# Side-chain swaps in a minibinder against the MPN domain of ABO_0214

The starting design was a 65-residue minibinder that laid its first and third helices against the MPN domain of UPF0758 protein ABO_0214 from Alcanivorax borkumensis.

Target sequence: PLDNPDKAGQLLTAQLRGLPFEVFACLFLDNKHRLIAFEKLFQGTIDAAAVYPREVVRRAMEHNAAAVILAHNHPSGVAEPSQSDHAITRRLVEALGLVEVRVLDHLVIGDGGWVSLASRGAV

Starting binder: DDDDEAFDRFKKIARQLNRLFENGEGTVEEIIDIGLAALPVFEDNPELRRLLRQFLRRFAAKHSQ

Computed backbone of the complex, before any changes:
Amino acid sequence: PLDNPDKAGQLLTAQLRGLPFEVFACLFLDNKHRLIAFEKLFQGTIDAAAVYPREVVRRAMEHNAAAVILAHNHPSGVAEPSQSDHAITRRLVEALGLVEVRVLDHLVIGDGGWVSLASRGAV
Amino acid sequence: DDDDEAFDRFKKIARQLNRLFENGEGTVEEIIDIGLAALPVFEDNPELRRLLRQFLRRFAAKHSQ
């Protein structure tokens, strides 16, 4: 189970660090927070218009997920979340909540580590 | 943008069904029937019609005994 934030961060860093473009990805989790699936859902410049809540909801329901961890990388290597990252997070929390999927965190992956939006009170 | 409007409609339906359940304003079966009656809203959007069916199956599984 991904019951430790550092486990999710380590996994997502291994998958997303160093990519030359932004990738938005999800860890889909069961009701005990065990990993069901990891998917890279969107790539290219990631802003609020490029992340489609309908598609995230569709994939979460296809996996029958109880929870998700959201993630994306910044090719610059700087993990500081942007206002667009906050907006994307709010939209996804709202949409996934309607279908009873809990967003546990959104991790922004940089070269020196990650930033957890949940630890900043944004999730 | 047609997808954005259709997804907004999906969210409204899901919100309504959740509220009926949370408020005790119907059995799970009655709420499922209301959701199924809403499928024609998505006649021209098969992906969202499928999503609504998935929502209802998941709703039934989570809340039925």

Every structure and outcome here reflects a computed view of the interface, not a laboratory measurement.

On binder helix 1, Phe7 nestled among target Pro53, Arg54, Val57 and Ala95, and Phe10 met target Val99. Binder Lys11 and Arg15 lay across target Leu98 and formed salt bridges with its neighbor Glu94. Binder Asp3 paired with target Arg54, while Asn18 hydrogen-bonded to the target backbone at Leu98.

On helix 3, Leu51 covered target Val57, Arg58 and Met61, and Phe55 touched target Val99. The binder's own Arg58 hydrogen-bonded to target Asn64 and nearby backbone. Binder Gln54 engaged target Glu62, and Lys62 and His63 reached target Glu100.

Each candidate was made from, and compared with, the best design so far, called the reference.

## Lys11Tyr/Arg15Tyr/Arg58Ser

Modeling suggested that, upon Lys11Tyr/Arg15Tyr/Arg58Ser, the binder lost much of its affinity. No reliable pose emerged. Tyrosines cannot replace the salt bridges to target Glu94, and serine lacks arginine's reach, but the blame could not be apportioned.

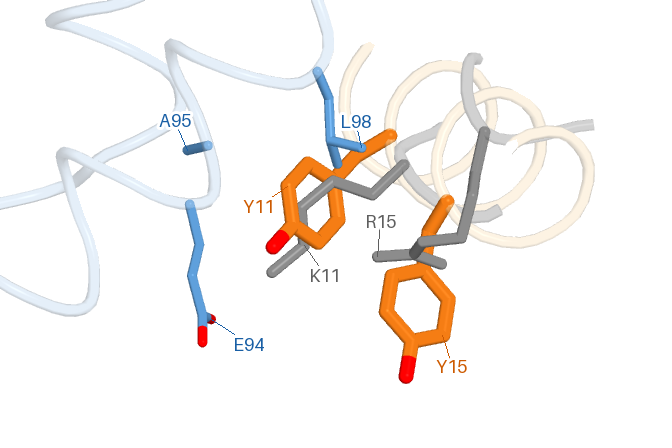
Lys11Tyr/Arg15Tyr, with old side chains in gray, new ones in orange, and target Glu94, Ala95 and Leu98 in blue. In every panel, a dashed line is a polar contact in that particular model; a bond that most other predictions lack is treated as absent in the text.

## Lys11Asp/Arg15Gln

Predicted affinity after Lys11Asp/Arg15Gln was sharply reduced. The binder could not be placed with confidence. Both positive partners of target Glu94 were gone, and the aspartate may have repelled it.

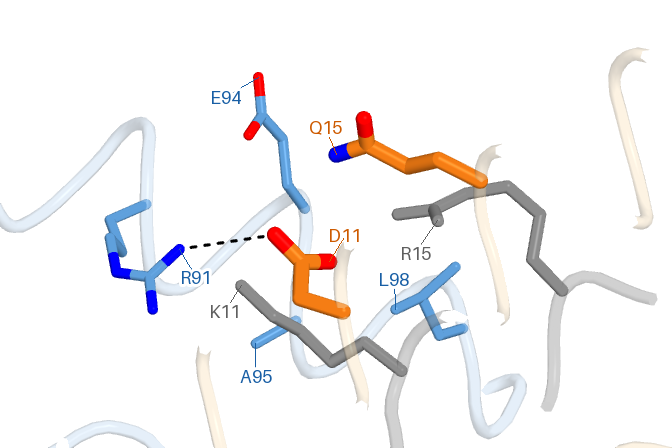
Lys11Asp/Arg15Gln beside target Arg91, Glu94, Ala95 and Leu98.

## Arg58Gln

The Arg58Gln variant was predicted to bind far more weakly. The binder's arginine had hydrogen-bonded to target Asn64 and the backbone of Ala65 and Val99. The new pose was uncertain, but glutamine, shorter and with fewer donors, probably could not span those partners.

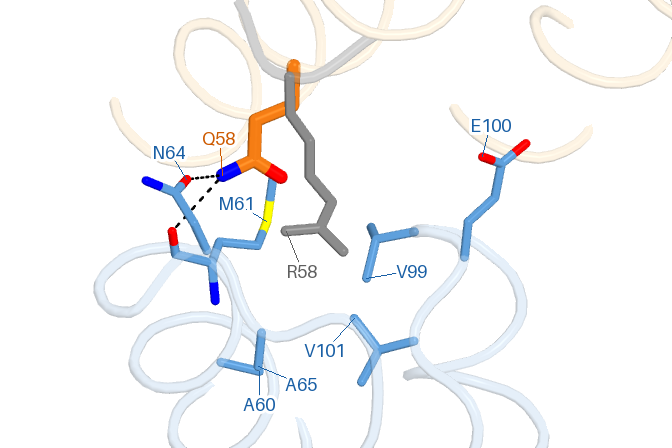
Arg58Gln amid target Met61, Asn64, Ala65, Val99 and Glu100.

## Lys11Arg

Upon Lys11Arg, modeling suggested a large loss of affinity. Lysine had linked target Glu94 and Leu98, whereas arginine gave no dependable pose. Charge alone was evidently insufficient, perhaps because the broad guanidinium group fitted poorly.

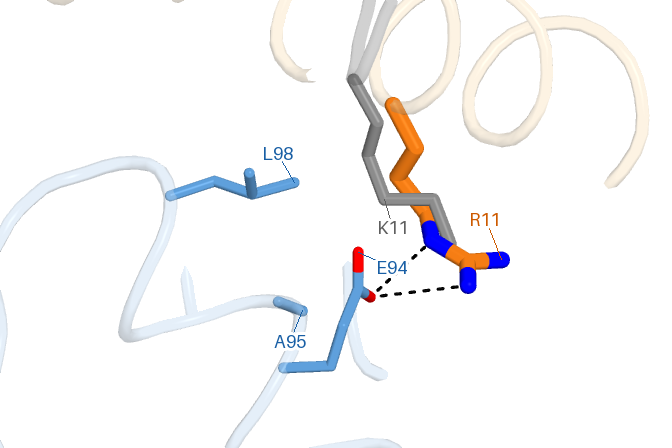
Lys11Arg near target Glu94, Ala95 and Leu98.

## Asp4Glu

Computed affinity after Asp4Glu improved, and this candidate became the reference. Aspartate had made no lasting contact, while the longer glutamate grazed target Arg54, plausibly adding electrostatic attraction. Elsewhere, binder Arg58 gained a hydrogen bond to the backbone of target Glu100, and binder Leu51 lost contact with target Arg58.

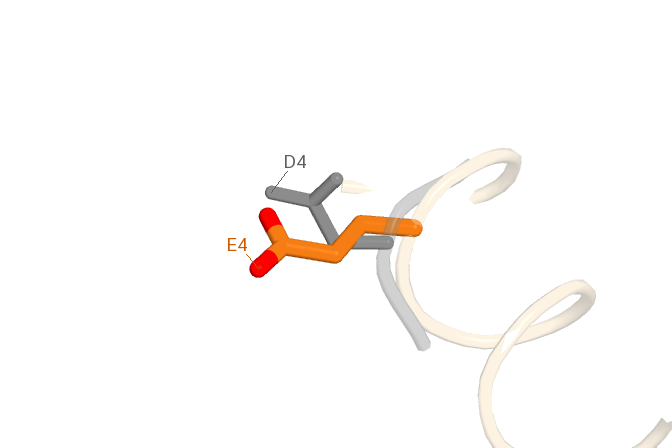
Asp4Glu, with no target residue near enough to be drawn.

## Lys11Leu/Gln54Asn/Lys62Tyr

The Lys11Leu/Gln54Asn/Lys62Tyr variant lost much of its predicted affinity. The original residues had made polar contacts with target Glu94, Glu62 and Glu100, respectively. Removing the charges and shortening the amide may have disrupted these, though no trustworthy pose showed which mattered.

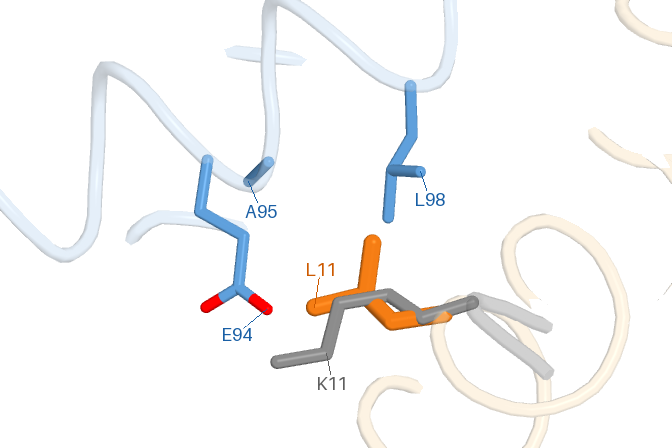
Lys11Leu beside target Glu94, Ala95 and Leu98.

## Lys11Glu

Modeling indicated that Lys11Glu weakened binding greatly. Its placement was unresolved, but reversing the charge presumably turned attraction to target Glu94 into repulsion.

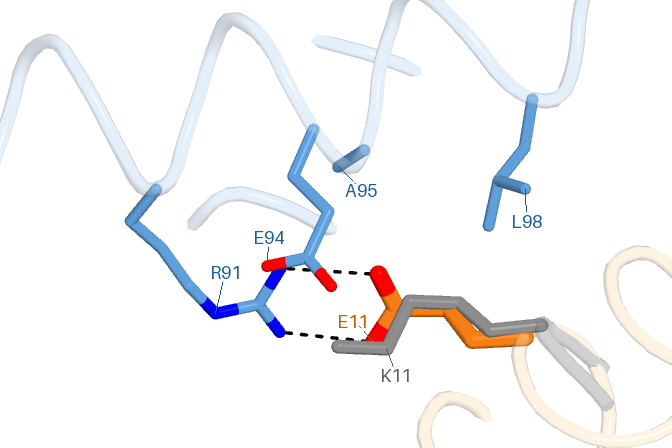
Lys11Glu with target Arg91, Glu94, Ala95 and Leu98.

## Lys11Arg/Leu51Phe

Expected affinity after Lys11Arg/Leu51Phe fell steeply, with no convincing pose. Binder Leu51 had rested on target Val57 and Met61, where a ring might be crowded. However, Lys11Arg had already been damaging alone, so phenylalanine could not be judged.

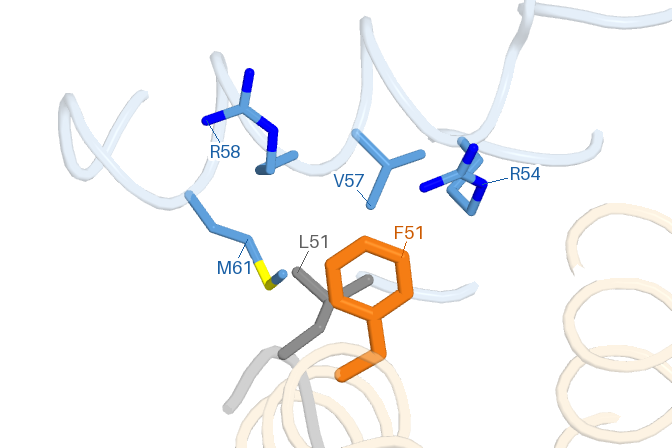
Leu51Phe among target Arg54, Val57, Arg58 and Met61.

## Asp3Gly/Lys11Arg/Phe55Tyr

The Asp3Gly/Lys11Arg/Phe55Tyr variant was modeled as a far weaker binder, its position uncertain. Glycine removed an acid that had paired with target Arg54, and tyrosine added a hydroxyl to a ring that had met target Val99. Again, Lys11Arg could have explained the loss by itself.

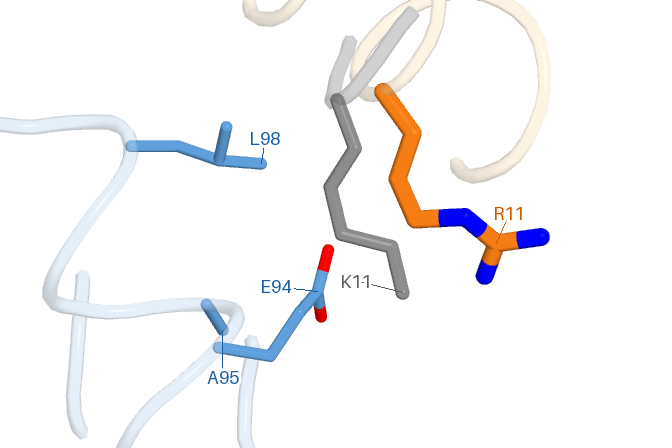
Lys11Arg overlaid on the reference pose, with target Glu94, Ala95 and Leu98.

## Lys11Leu/Lys12Glu

Modeling suggested that, upon Lys11Leu/Lys12Glu, affinity dropped substantially. Leucine settled against target Ala95 and Leu98 but could not form the Glu94 salt bridge. Binder position 12 made no persistent contact before or after. Binder Phe7, Gln54 and Arg58 also lost interactions with target Ala95, Glu62 and Met61, respectively. Nonpolar packing apparently did not compensate.

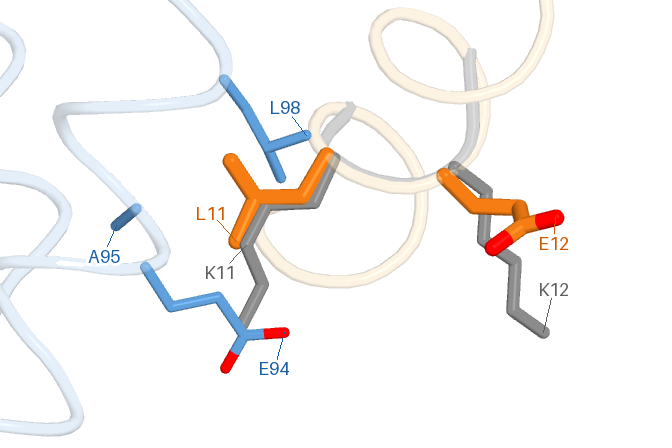
Lys11Leu/Lys12Glu with target Glu94, Ala95 and Leu98.

## Phe7Ile/Arg15Leu

Predicted affinity after Phe7Ile/Arg15Leu was greatly reduced, and no clear binding mode remained. Isoleucine probably could not fill the ring's seat around target Pro53 and Val57, while leucine could not pair with target Glu94. Either swap might have been responsible.

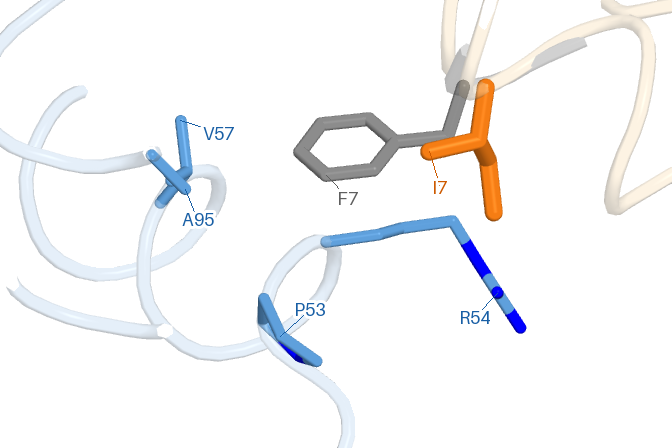
Phe7Ile overlaid on the reference pose, with target Pro53, Arg54, Val57 and Ala95.

## Lys11Leu

The Lys11Leu variant suffered a large loss of computed affinity and lacked a reliable pose. This swap was therefore harmful without its earlier companions. Together with the arginine result, this suggested that the site beside target Glu94 needed both lysine's charge and its slender shape.

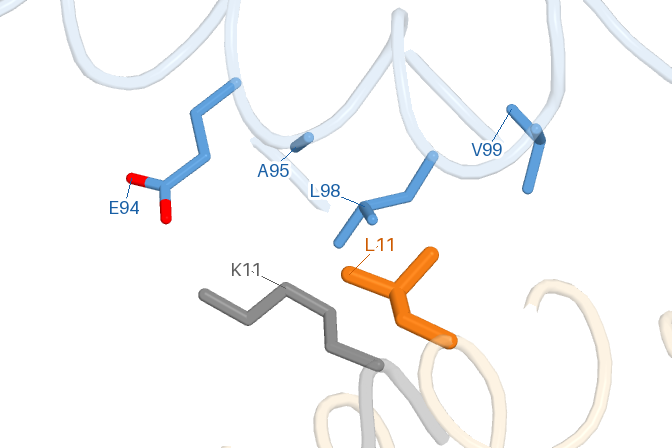
Lys11Leu near target Glu94, Ala95, Leu98 and Val99.

## Asp2Pro/Asn18His

Modeling suggested that, upon Asp2Pro/Asn18His, the binder gained affinity, and both swaps joined Asp4Glu in the reference. Histidine kept the hydrogen bond to the backbone of target Leu98 and added packing against Glu100. Binder position 2 had no stable target contact in either form, but proline may have steadied the start of the helix, so neither swap earned sole credit.

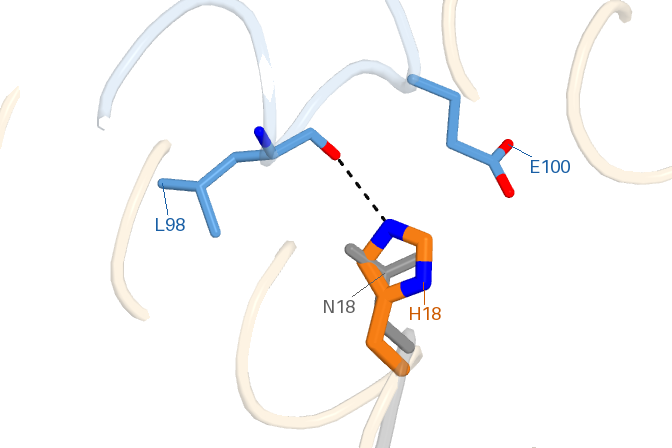
Asn18His beside target Leu98 and Glu100.

## Gln54Leu/Lys62Arg

Predicted affinity after Gln54Leu/Lys62Arg was essentially unchanged, and the reference stood. Leucine leaned on target Met61 as glutamine had. Arginine still lay against target Glu100 and added a hydrogen bond to its backbone, without evident net benefit.

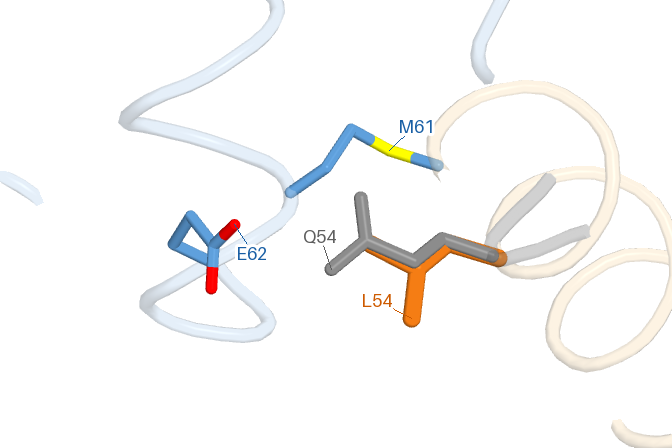
Gln54Leu beside target Met61 and Glu62.

## Phe10Tyr/Lys11Arg

The Phe10Tyr/Lys11Arg variant was expected to bind much less tightly and could not be positioned reliably. A hydroxyl might have disturbed the ring's contact with target Val99, but Lys11Arg obscured any such effect.

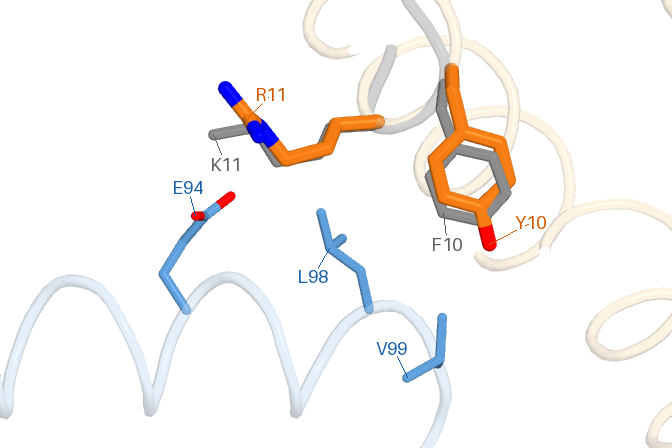
Phe10Tyr/Lys11Arg overlaid on the reference pose, with target Glu94, Leu98 and Val99.

## Ala14Leu/Gln54Leu/Lys62Arg

Upon Ala14Leu/Gln54Leu/Lys62Arg, modeling indicated a gain in affinity, and all three swaps were kept. Alanine had only brushed target Leu98, whereas leucine packed against both Leu98 and Val99. Binder Leu54 rested on target Met61, and Arg62 made a salt bridge and a backbone hydrogen bond with target Glu100. Binder Arg58 gave up its bond to that backbone, and Leu51 parted from target Val57.

Because Gln54Leu/Lys62Arg had been neutral against the same reference, Ala14Leu made the difference in this combination, probably by covering more hydrophobic surface.

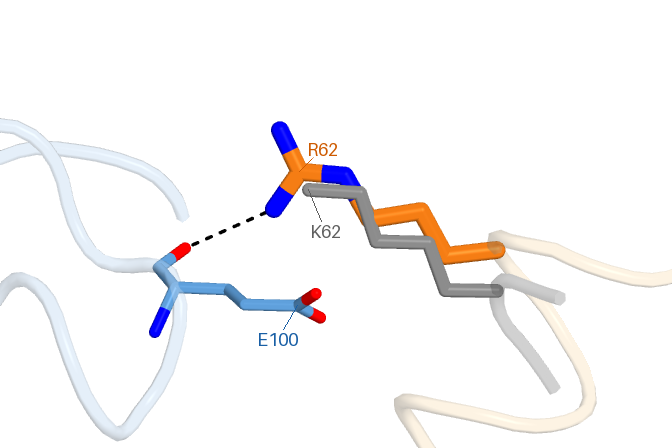
Lys62Arg beside target Glu100.

## The resulting design

The best design overall carried Asp2Pro/Asp4Glu/Ala14Leu/Asn18His/Gln54Leu/Lys62Arg and was predicted to bind far better than the start.

Final binder: DPDEEAFDRFKKILRQLHRLFENGEGTVEEIIDIGLAALPVFEDNPELRRLLRLFLRRFAARHSQ

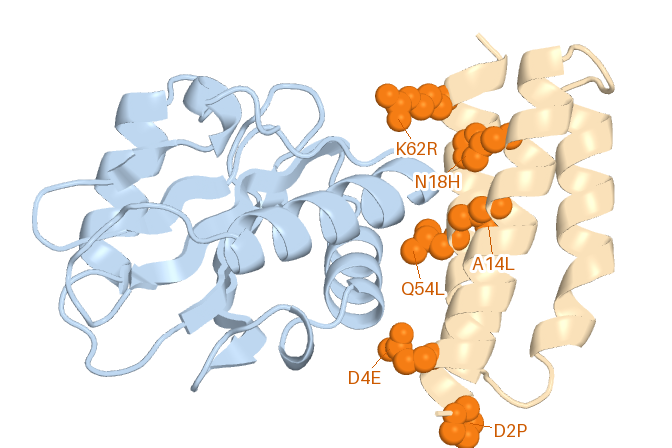
The whole final complex, with the target in pale blue, the binder in pale orange, and side chains that differ from the start as orange spheres.

## What this target wants

The predictions favored hydrophobic cover over target Leu98 and Val99, supplied by binder Phe10, Leu14 and Phe55. Alongside it, the best design kept Phe7 by target Pro53 and Val57 and set leucines 51 and 54 on target Met61.

Around this patch, they favored specific polar partners, most clearly binder Lys11 for target Glu94 and binder Arg58 for target Asn64 and nearby backbone. Glutamate at binder position 4 also helped, ultimately forming a salt bridge with target Arg54. Arg15 facing target Glu94, and His18, Arg62 and His63 around target Glu100, completed the arrangement, though none was tested alone.

The predictions argued against shortening binder Arg58, changing Phe7 and Arg15 together to aliphatic residues, or replacing Lys11, even with arginine. Gains came with those anchors intact and larger side chains reaching target surface that had been little used.